# Designing a nanobody against ImpM

The target is the type VI secretion system protein ImpM from Sphingomonadaceae, possibly a single domain of it.

Target sequence: MSGARLFGKLPAHGDFVARGLGAAERDALDAWLSGEMLAARAALGSDFEERYDRAPPWRFAGPDGAGVLVASVDGVGRRFPLYLALAGAGDDTTEQVEDLVYRAFGEGWDVDRLVAEVGTLVPAGESGASASRWWTLGGEGFMPASCEGERPEGLLAKMLSSEVNA

Starting nanobody, numbered sequentially rather than by an antibody scheme: QVQLVESGGGLVQAGGSLRLSCAASRSNFYVIRMGWYRQAPGKQRELVADIGRFGTTTYADSVKGRFTIARDNAKNTAYLQMNSLKPEDTAVYYCNAEFFGLRHKSLWGQGTQVTVSS

Here is the predicted structure of the unmutated complex.
């Protein structure tokens, strides 16, 4: 069985999708990400959609696995992120997961195809990850950043914010 | 591996219209953002318009209301509709696209000349 755990929105689907999650974990992710969306909309106001549409992914790694959080939409254009983790994976695997999510967006994969492709990954083993970490490499208009925690508060607002030096 | 192919430039009289196209050469690479920049002789390259992956657009003040950017995600193609063209719009127009990836690599097209005669 695939160790993929997925929650959020994917353009091939008209509503939320979830795979590989128990009800408690899905509800916790839903509550966290829904709160993050509300906070980010409040913080960015009229800039939210411009920033969201151009945002780079965040990667994470922790004791139970590694994965990504990516700005996404459903099939009718409603914005909500996609969370995708692979159990037992280390931080070197996050690039491969990210690549598969981008391919899913570009090629129109449904959620079951995406989960199947993630399931073919050979985890790049890195031992010693004792706490959850998040990072982004940034992009045009987005500074690199990192933070700690399993479900950090303010992650999405931080992901979407442009840091102005001075 | 992936290239941007531009088309649609040319010579047009003031008040006229042109439509520029920019297509990514591979459909299996996902484009985060596509945009158009222009450079007139002796001037720096400036942003004209861009469009994000979910449709949010940005325009330079000098082209607002006259130019419209759109994208067709299925074709990885952006279009710039340029209406009410003025001689000061004369420039080489460059397509730029940022792709998903580890390094957030962006690519530039070769440019297409737009000449607006008075």
């Amino acid at each position: 069985m695939s160790g993929a755990r997925l929650f959020g929105k994917l353009p091939a689907h008209g509503d939320f999708v979830a795979r590989g999650l128990g009800a408690a974990e899905r509800d916790a992710l839903d509550a966290w990400l829904s709160g993050e969306m509300l906070a980010a909309r409040a913080a960015l106001g009229s800039d939210f959609e411009e920033r969201y549409d151009r945002a780079p992914p965040w990667r994470f790694a922790g004791p139970d696995g590694a994965g990504v959080l990516v700005a996404s939409v459903d099939g009718v254009g409603r914005r909500f992120p996609l969370y995708l983790a692979l159990a037992g994976a280390g931080d070197d695997t996050t690039e491969q997961v990210e690549d598969l999510v981008y391919r899913a967006f570009g090629e129109g994969w449904d959620v079951d195809r995406l989960v199947a492709e993630v399931g073919t990954l050979v985890p790049a083993g890195e031992s010693g990850a004792s706490a959850s970490r998040w990072w982004t490499l940034g992009g045009e208009g987005f500074m690199p950043a990192s933070c700690e925690g399993e479900r950090p508060e303010g992650l999405l607002a931080k992901m979407l914010s442009s840091e102005v030096n001075a | 591996q992936v290239q941007l192919v531009e088309s649609g430039g040319g010579l047009v009289q003031a008040g006229g219209s042109l439509r520029l196209s920019c297509a990514a050469s591979r459909s299996n690479f996902y484009v985060i953002r596509m945009g158009w920049y222009r450079q007139a002789p002796g001037k720096q390259r400036e942003l004209v318009a861009d469009i994000g992956r979910f449709g949010t657009t940005t325009y330079a003040d000098s082209v607002k209301g006259r130019f419209t950017i759109a994208r067709d995600n299925a074709k990885n193609t952006a279009y710039l509709q340029m209406n009410s063209l003025k001689p000061e719009d004369t420039a080489v127009y460059y397509c730029n696209a940022e792709f998903f990836g580890l390094r957030h690599k962006s690519l530039w097209g070769q440019g297409t000349q737009v000449t607006v005669s008075s």

Every structure and binding outcome here is computed, not measured.

## Step 1: F54L and H104Y

Problem: Is the F54L, H104Y variant predicted to be the better binder?

Solution: No, it is predicted to be worse. In the starting design, Phe54 in CDR2 nestles among the target's Tyr52, Asp53, Ala71, Ser72 and Val73, while His104 in CDR3 rests against target Pro56 and Gly139. The variant cannot be placed reliably. Leucine may fill the first site less well than a flat ring, but either edit could be responsible.

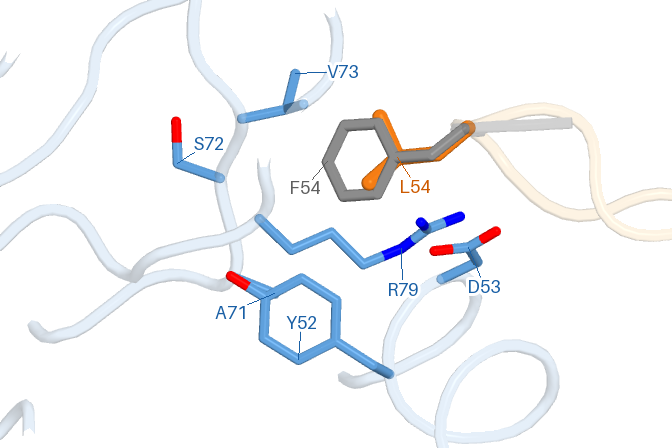
F54L near target Tyr52, Asp53 and Ala71 to Val73, with the old side chain gray, the new one orange and target residues blue. The close-ups each come from a single predicted structure, whose polar contacts are dashed; the discussion ignores those that don't recur across predictions.

## Step 2: Y30D and R53I

Problem: Do Y30D and R53I cost us anything in predicted binding?

Solution: Yes, the prediction worsens, and the binding position becomes uncertain. The binder's Tyr30, in CDR1, lies against target Phe105 and Gly106, and its Arg53 hydrogen-bonds to the backbone of target Ala71. Isoleucine's side chain cannot make that bond, and aspartate brings a charge toward a nonpolar surface. We cannot separate the two effects.

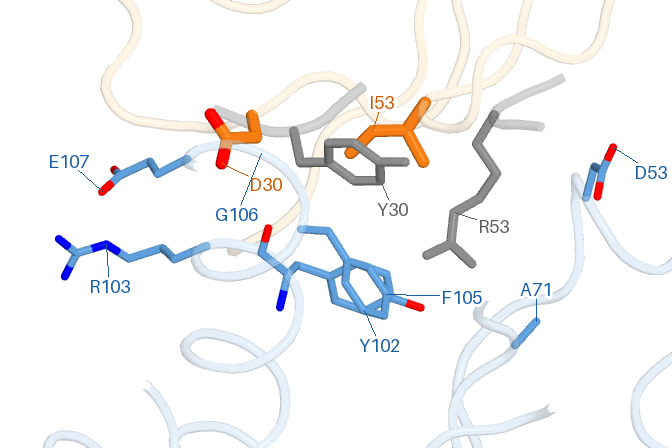
Y30D and R53I with target Ala71, Phe105 and Gly106.

## Step 3: F100W and L102F

Problem: Judge the F100W, L102F variant: does predicted binding drop?

Solution: No, it holds about steady. In CDR3, Phe100 touches target Tyr102, and the larger tryptophan also reaches target Pro56 and Pro57. Neither leucine nor phenylalanine at binder position 102 makes a lasting contact. The extra bulk brings no clear gain, so the starting design remains the running best.

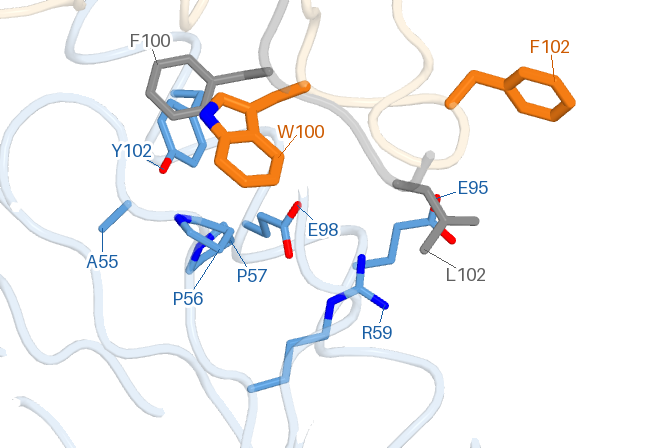
F100W and L102F with target Pro56, Pro57 and Tyr102.

## Step 4: I32Y

Problem: Is the I32Y variant predicted to bind better?

Solution: Yes, and it becomes the running best. Ile32 in CDR1 leans on target Arg54, whereas Tyr32 has no persistent partner on the target. The gains appear elsewhere: the binder's Gly55 backbone hydrogen-bonds to target Asp53, its Thr56 adds a bond to target Arg54, and its Phe100 reaches target Pro56. The benefit is probably indirect, through how the loops settle.

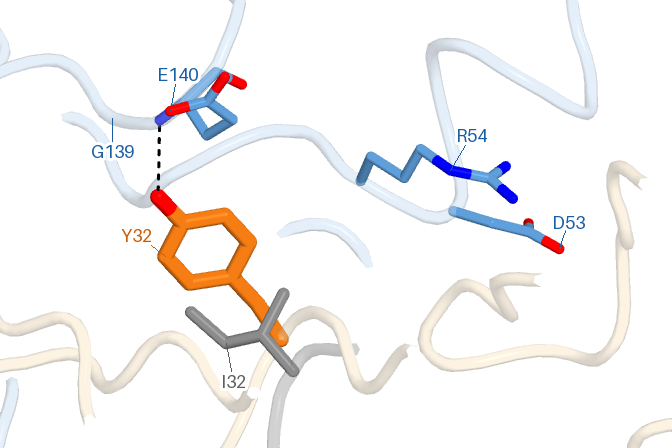
I32Y with target Asp53, Arg54 and Glu140.

## Step 5: Y32R and E98R

Problem: Do Y32R and E98R carry a cost in modelled binding?

Solution: Yes, a large one, and no dependable pose emerges. The binder's Glu98, in CDR3, sits near the like-charged target Glu140, so reversing its charge looks attractive on paper. But target Arg54 is also in this region and might repel the new arginines. The variant gives up the helpful Tyr32 too, so neither edit can be blamed alone.

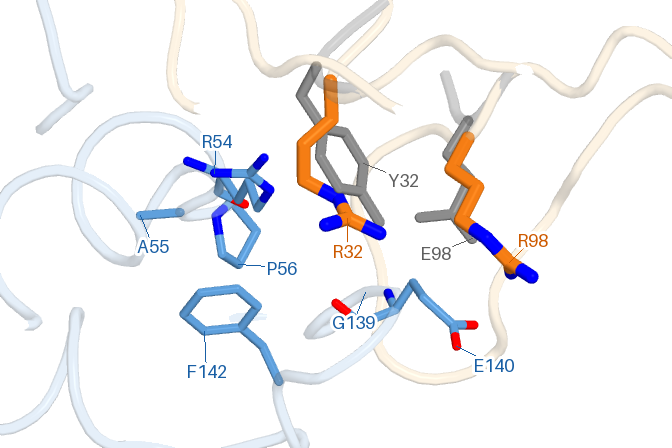
Y32R and E98R, laid onto the earlier design's pose, with target Arg54 and Glu140.

## Step 6: G52F

Problem: Consider G52F: does predicted binding fall?

Solution: Yes, it falls sharply. Gly52 in CDR2 only grazes target Asp53 and Arg54, and with phenylalanine there the binder finds no convincing placement. Glycine has no side chain and allows unusual backbone angles, so a large ring probably crowds the site or distorts the loop.

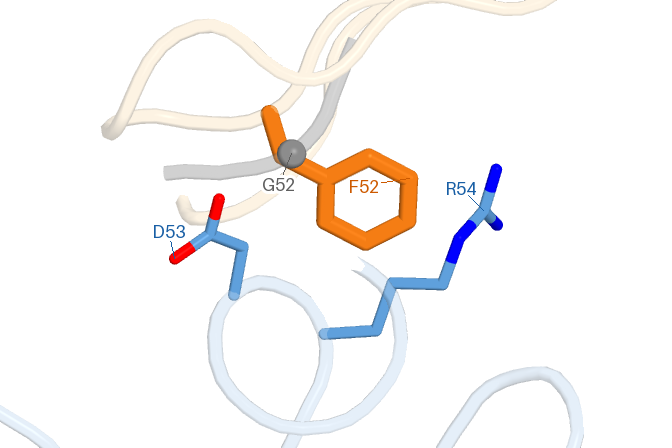
G52F with target Asp53 and Arg54.

## Step 7: G52L

Problem: Is the G52L variant predicted to be the better binder?

Solution: No, it is predicted to be worse. Leu52 presses more fully against target Asp53 and Arg54 than glycine does, but its neighbour pays. The binder's Arg53 loses its hydrogen bond to the backbone of target Ala71 and its contact with target Phe105, and trades its backbone-to-backbone bond with target Asp53 for a side-chain one. Both replacements suggest that CDR2 fits best without bulk here.

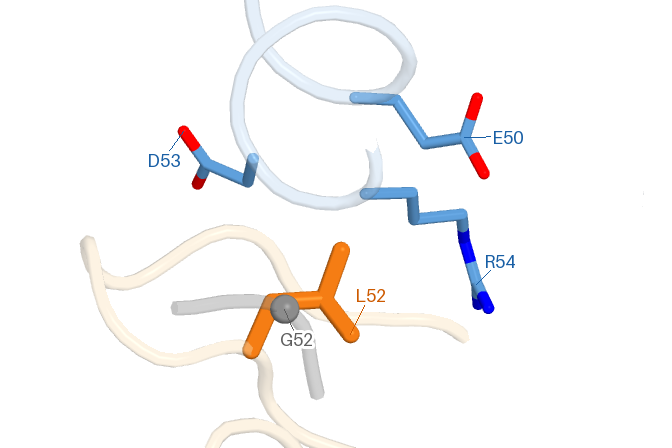
G52L with target Glu50, Asp53 and Arg54.

## Step 8: F54M

Problem: Does F54M cost us any predicted binding?

Solution: Yes, it does. Met54 keeps the ring's contacts with target Tyr52, Asp53, Ser72 and Val73 but misses Ala71, and the binder's Gly55 loses its bond to target Asp53. New contacts elsewhere, including those with target Glu140, do not compensate. A flexible chain seems a poorer fit than a rigid, flat ring.

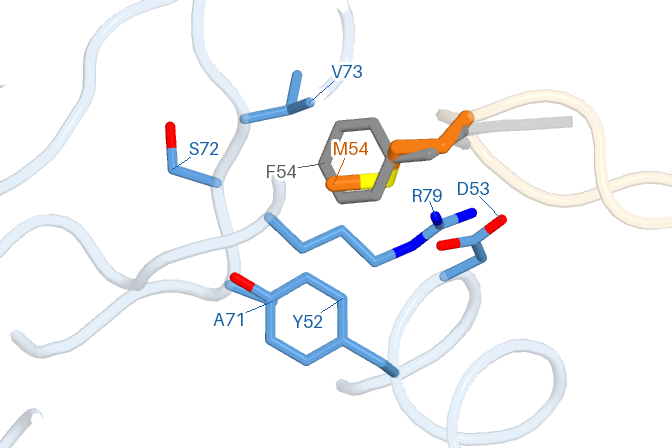
F54M with target Tyr52, Asp53 and Ala71 to Val73.

## Step 9: F54H

Problem: Judge the F54H variant: does computed binding drop?

Solution: Yes, steeply, and the pose becomes unreliable. Histidine keeps a flat ring, but it is smaller and more polar than phenylalanine. Taken with the leucine and methionine variants, this suggests that the site between target Tyr52 and Val73 needs size, flatness and nonpolar character together.

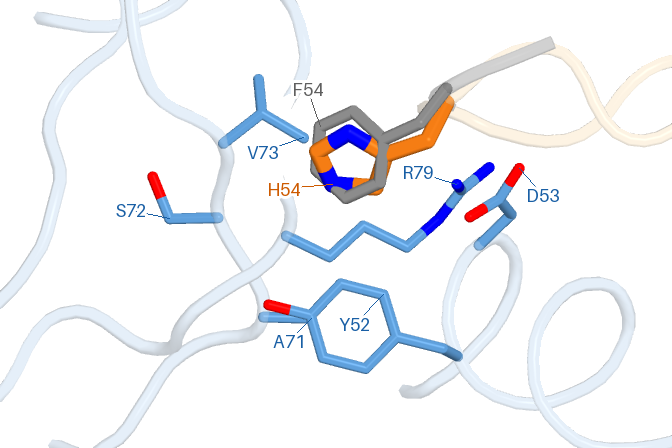
F54H, laid onto the earlier design's pose, with target Tyr52, Asp53 and Ala71 to Val73.

## Step 10: D50E and E98T

Problem: Is the D50E, E98T variant expected to bind better?

Solution: No, it is predicted to be far worse, with no trustworthy pose. Asp50 in CDR2 forms a salt bridge with target Arg54. Glutamate keeps the charge but is longer, which may spoil the geometry. Threonine at binder position 98 removes the like charge near target Glu140, yet if that helps at all, it does not rescue the pair.

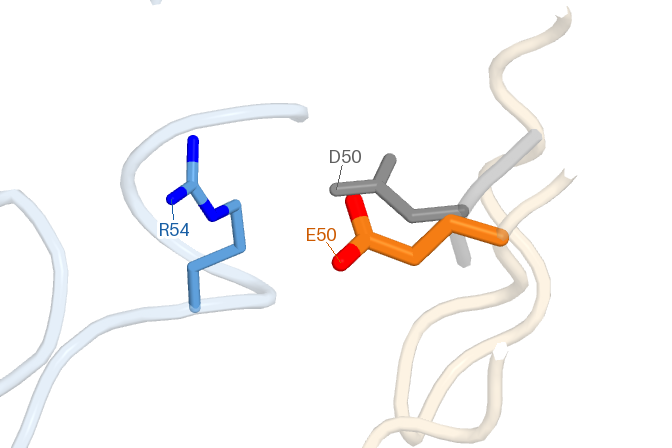
D50E with target Arg54.

## Step 11: Y30S

Problem: Does Y30S cost us anything in predicted binding?

Solution: No, it brings a large predicted gain and joins Tyr32 in the running best. By this stage the binder's Tyr30 only brushes target Gly106, and Ser30 lightly touches Phe105 and Gly106. Elsewhere, the binder's Arg33 meets target Arg54, its Glu98 hydrogen-bonds to the backbone of target Glu140, and its Leu102 reaches target Asp99. Removing an underused ring may let the whole binder seat better.

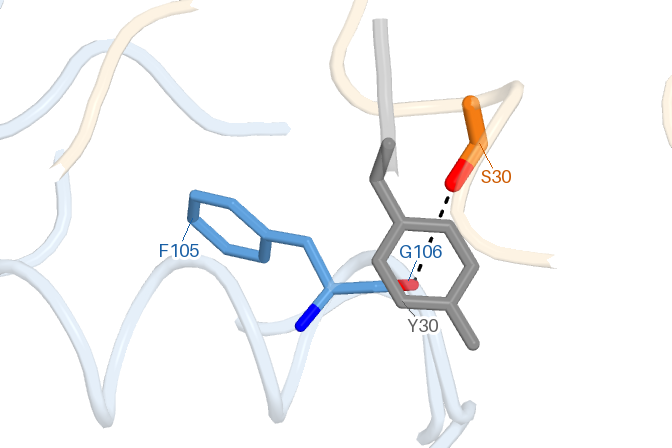
Y30S, with the old binder laid onto the new pose, beside target Phe105 and Gly106.

## Step 12: F100T and L102H

Problem: Weigh F100T with L102H: does predicted binding decline?

Solution: No, it climbs markedly, and both edits enter the running best. The binder's Phe100 lies against target Pro56, Pro57, Tyr102 and Gly139; Thr100 only skims that area, and the binder's Phe99 now meets Tyr102.

The binder's Leu102 touches target Glu95 and Asp99. His102 instead hydrogen-bonds to target Arg59, Glu98 and Thr136 and to the backbones of Pro57 and Leu137. The binder's Glu98 loses its backbone bond to target Glu140, while its Arg33 regains a salt bridge there. Histidine can donate and accept hydrogen bonds, which suits this polar site, but the pair does not tell us which edit matters more.

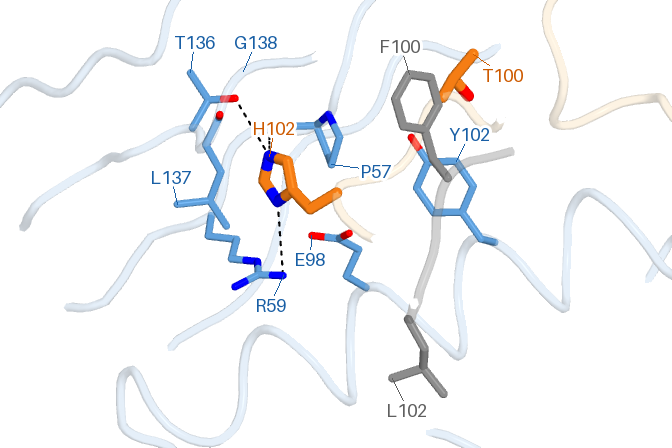
F100T and L102H, with the old binder laid onto the new pose, among target Pro57, Arg59, Glu98, Tyr102, Thr136 and Leu137.

## Step 13: T56S

Problem: Is the T56S variant predicted to be the better binder?

Solution: No, it is predicted to be comparable, so Thr56 stays. Serine at this CDR2 position preserves the hydrogen bonds to target Asp53 and Arg54. It gives up packing against target Glu50 and Asp53 but bonds to the backbone of Glu49. The shared hydroxyl seems to matter more than threonine's methyl group.

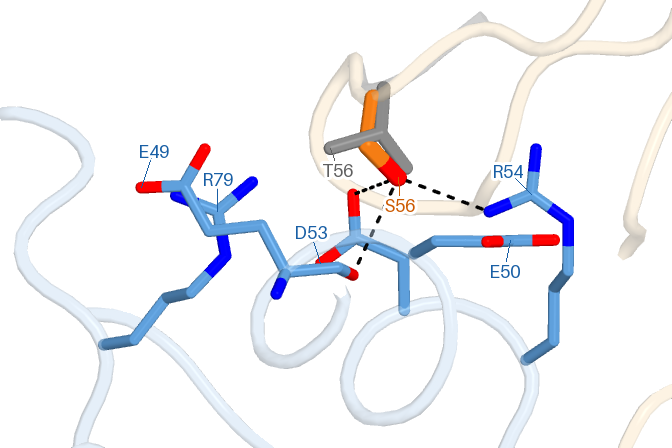
T56S with target Glu49, Glu50, Asp53 and Arg54.

## Step 14: S30N and R33W

Problem: Do S30N and R33W cost us anything in modelled binding?

Solution: Yes, the prediction worsens. In the running best, Ser30 now hydrogen-bonds to the backbone of target Phe105, and Asn30 does the same. Trp33 touches target Arg54 and Glu140 but cannot reproduce Arg33's salt bridge to Glu140. The binder's Thr56 also loses a bond to target Arg54, although it gains one to Arg79. The missing bridge is a plausible cause, but the edits are not separated.

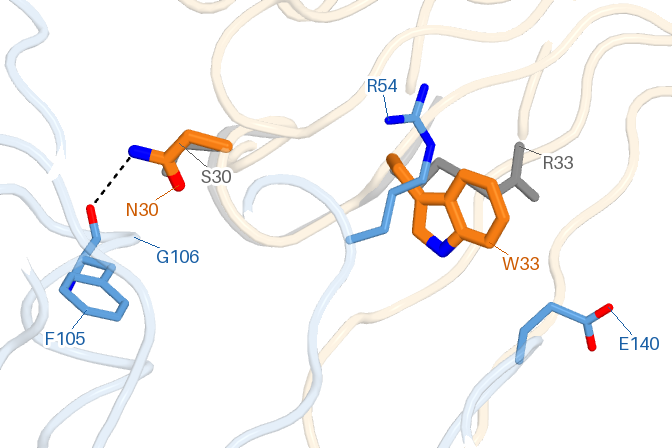
S30N and R33W with target Arg54, Phe105 and Glu140.

## Step 15: R33F

Problem: Judge the R33F variant: does predicted binding drop?

Solution: Yes, and by a lot. Phe33 in CDR1 lies against target Arg54 and Glu140, but the salt bridge to Glu140 disappears, with no other reported change in contacts. This edit stands alone, and it supports the inference that the position needs a positive charge more than an aromatic surface.

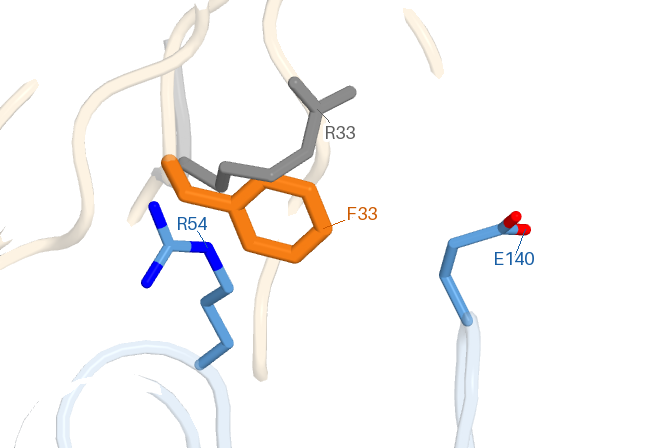
R33F with target Arg54 and Glu140.

## Step 16: E98D

Problem: Is the E98D variant predicted to bind better?

Solution: No, it is predicted to be worse. The binder's Asp98 keeps the like charge near target Glu140 but loses glutamate's packing against it. The binder's His102 also shifts toward target Glu95, giving up its hydrogen bonds to target Pro57 and Thr136. Glutamate may help position CDR3 despite its awkward charge, which would fit the losses in the arginine and threonine variants too.

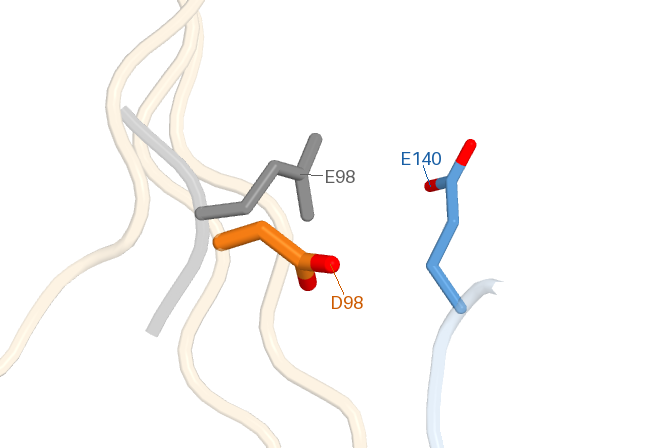
E98D with target Glu140.

## Step 17: H102S

Problem: Does H102S cost us anything in predicted binding?

Solution: No, it holds at about the same level, and His102 stays. Ser102 retains the hydrogen bonds to target Glu98 and still touches Leu137, but drops the bonds to target Pro57, Arg59, Thr136 and Leu137. Much of histidine's network therefore seems dispensable, so those lost bonds are unlikely to explain step 16 alone. The gain in step 12 may owe more to bonding with target Glu98, or to F100T.

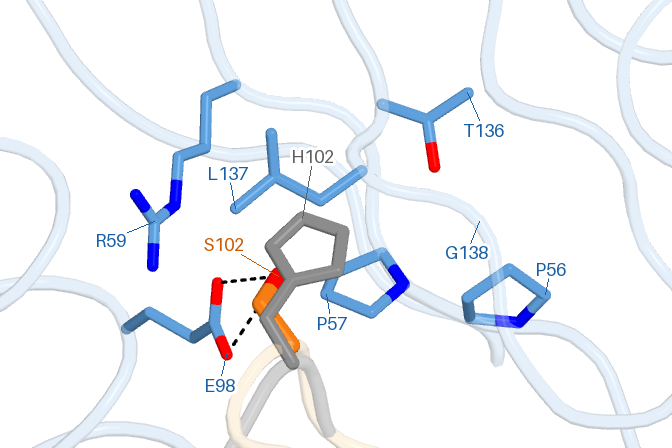
H102S with target Pro57, Arg59, Glu98, Thr136 and Leu137.

## What this target wants from a binder

The best design overall comes from step 12 and carries Y30S, I32Y, F100T and L102H. It is predicted to bind far better than the start, with a confidently modelled interface.

Final nanobody: QVQLVESGGGLVQAGGSLRLSCAASRSNFSVYRMGWYRQAPGKQRELVADIGRFGTTTYADSVKGRFTIARDNAKNTAYLQMNSLKPEDTAVYYCNAEFTGHRHKSLWGQGTQVTVSS

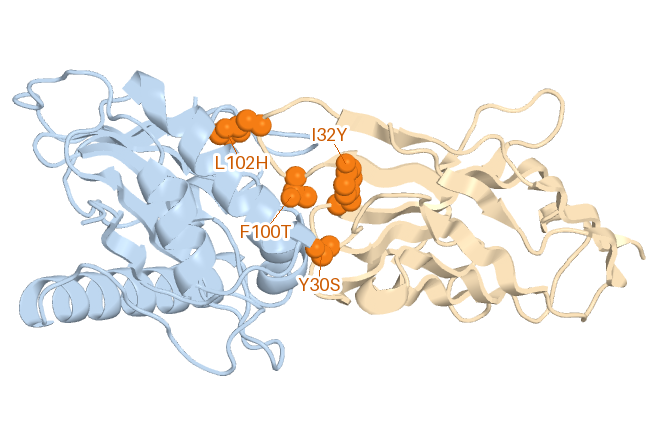
The whole final complex, with the target pale blue, the binder pale orange and side chains that differ from the start as orange spheres.

In the binder's CDR2, the predictions favor Phe54 against target Tyr52 and Ala71 to Val73, glycine at 52, and a small hydroxyl side chain at 56 for target Asp53 and Arg54. They also support keeping Asp50, paired with target Arg54, and Arg53, bonded to target Ala71, though these were only changed alongside other edits.

In CDR1, they favor Arg33 opposite target Glu140, a small serine at 30 beside target Phe105, and tyrosine at 32, which appears to act indirectly. In CDR3, they favor glutamate at 98 and threonine at 100 combined with histidine or serine at 102, where the binder hydrogen-bonds to target Glu98.

The predictions argue against bulk at binder position 52, smaller or more flexible replacements for Phe54, aromatic replacements for Arg33, and shortening the binder's Glu98. Added contact is no guarantee of a better prediction, because an edit can also shift the residues around it.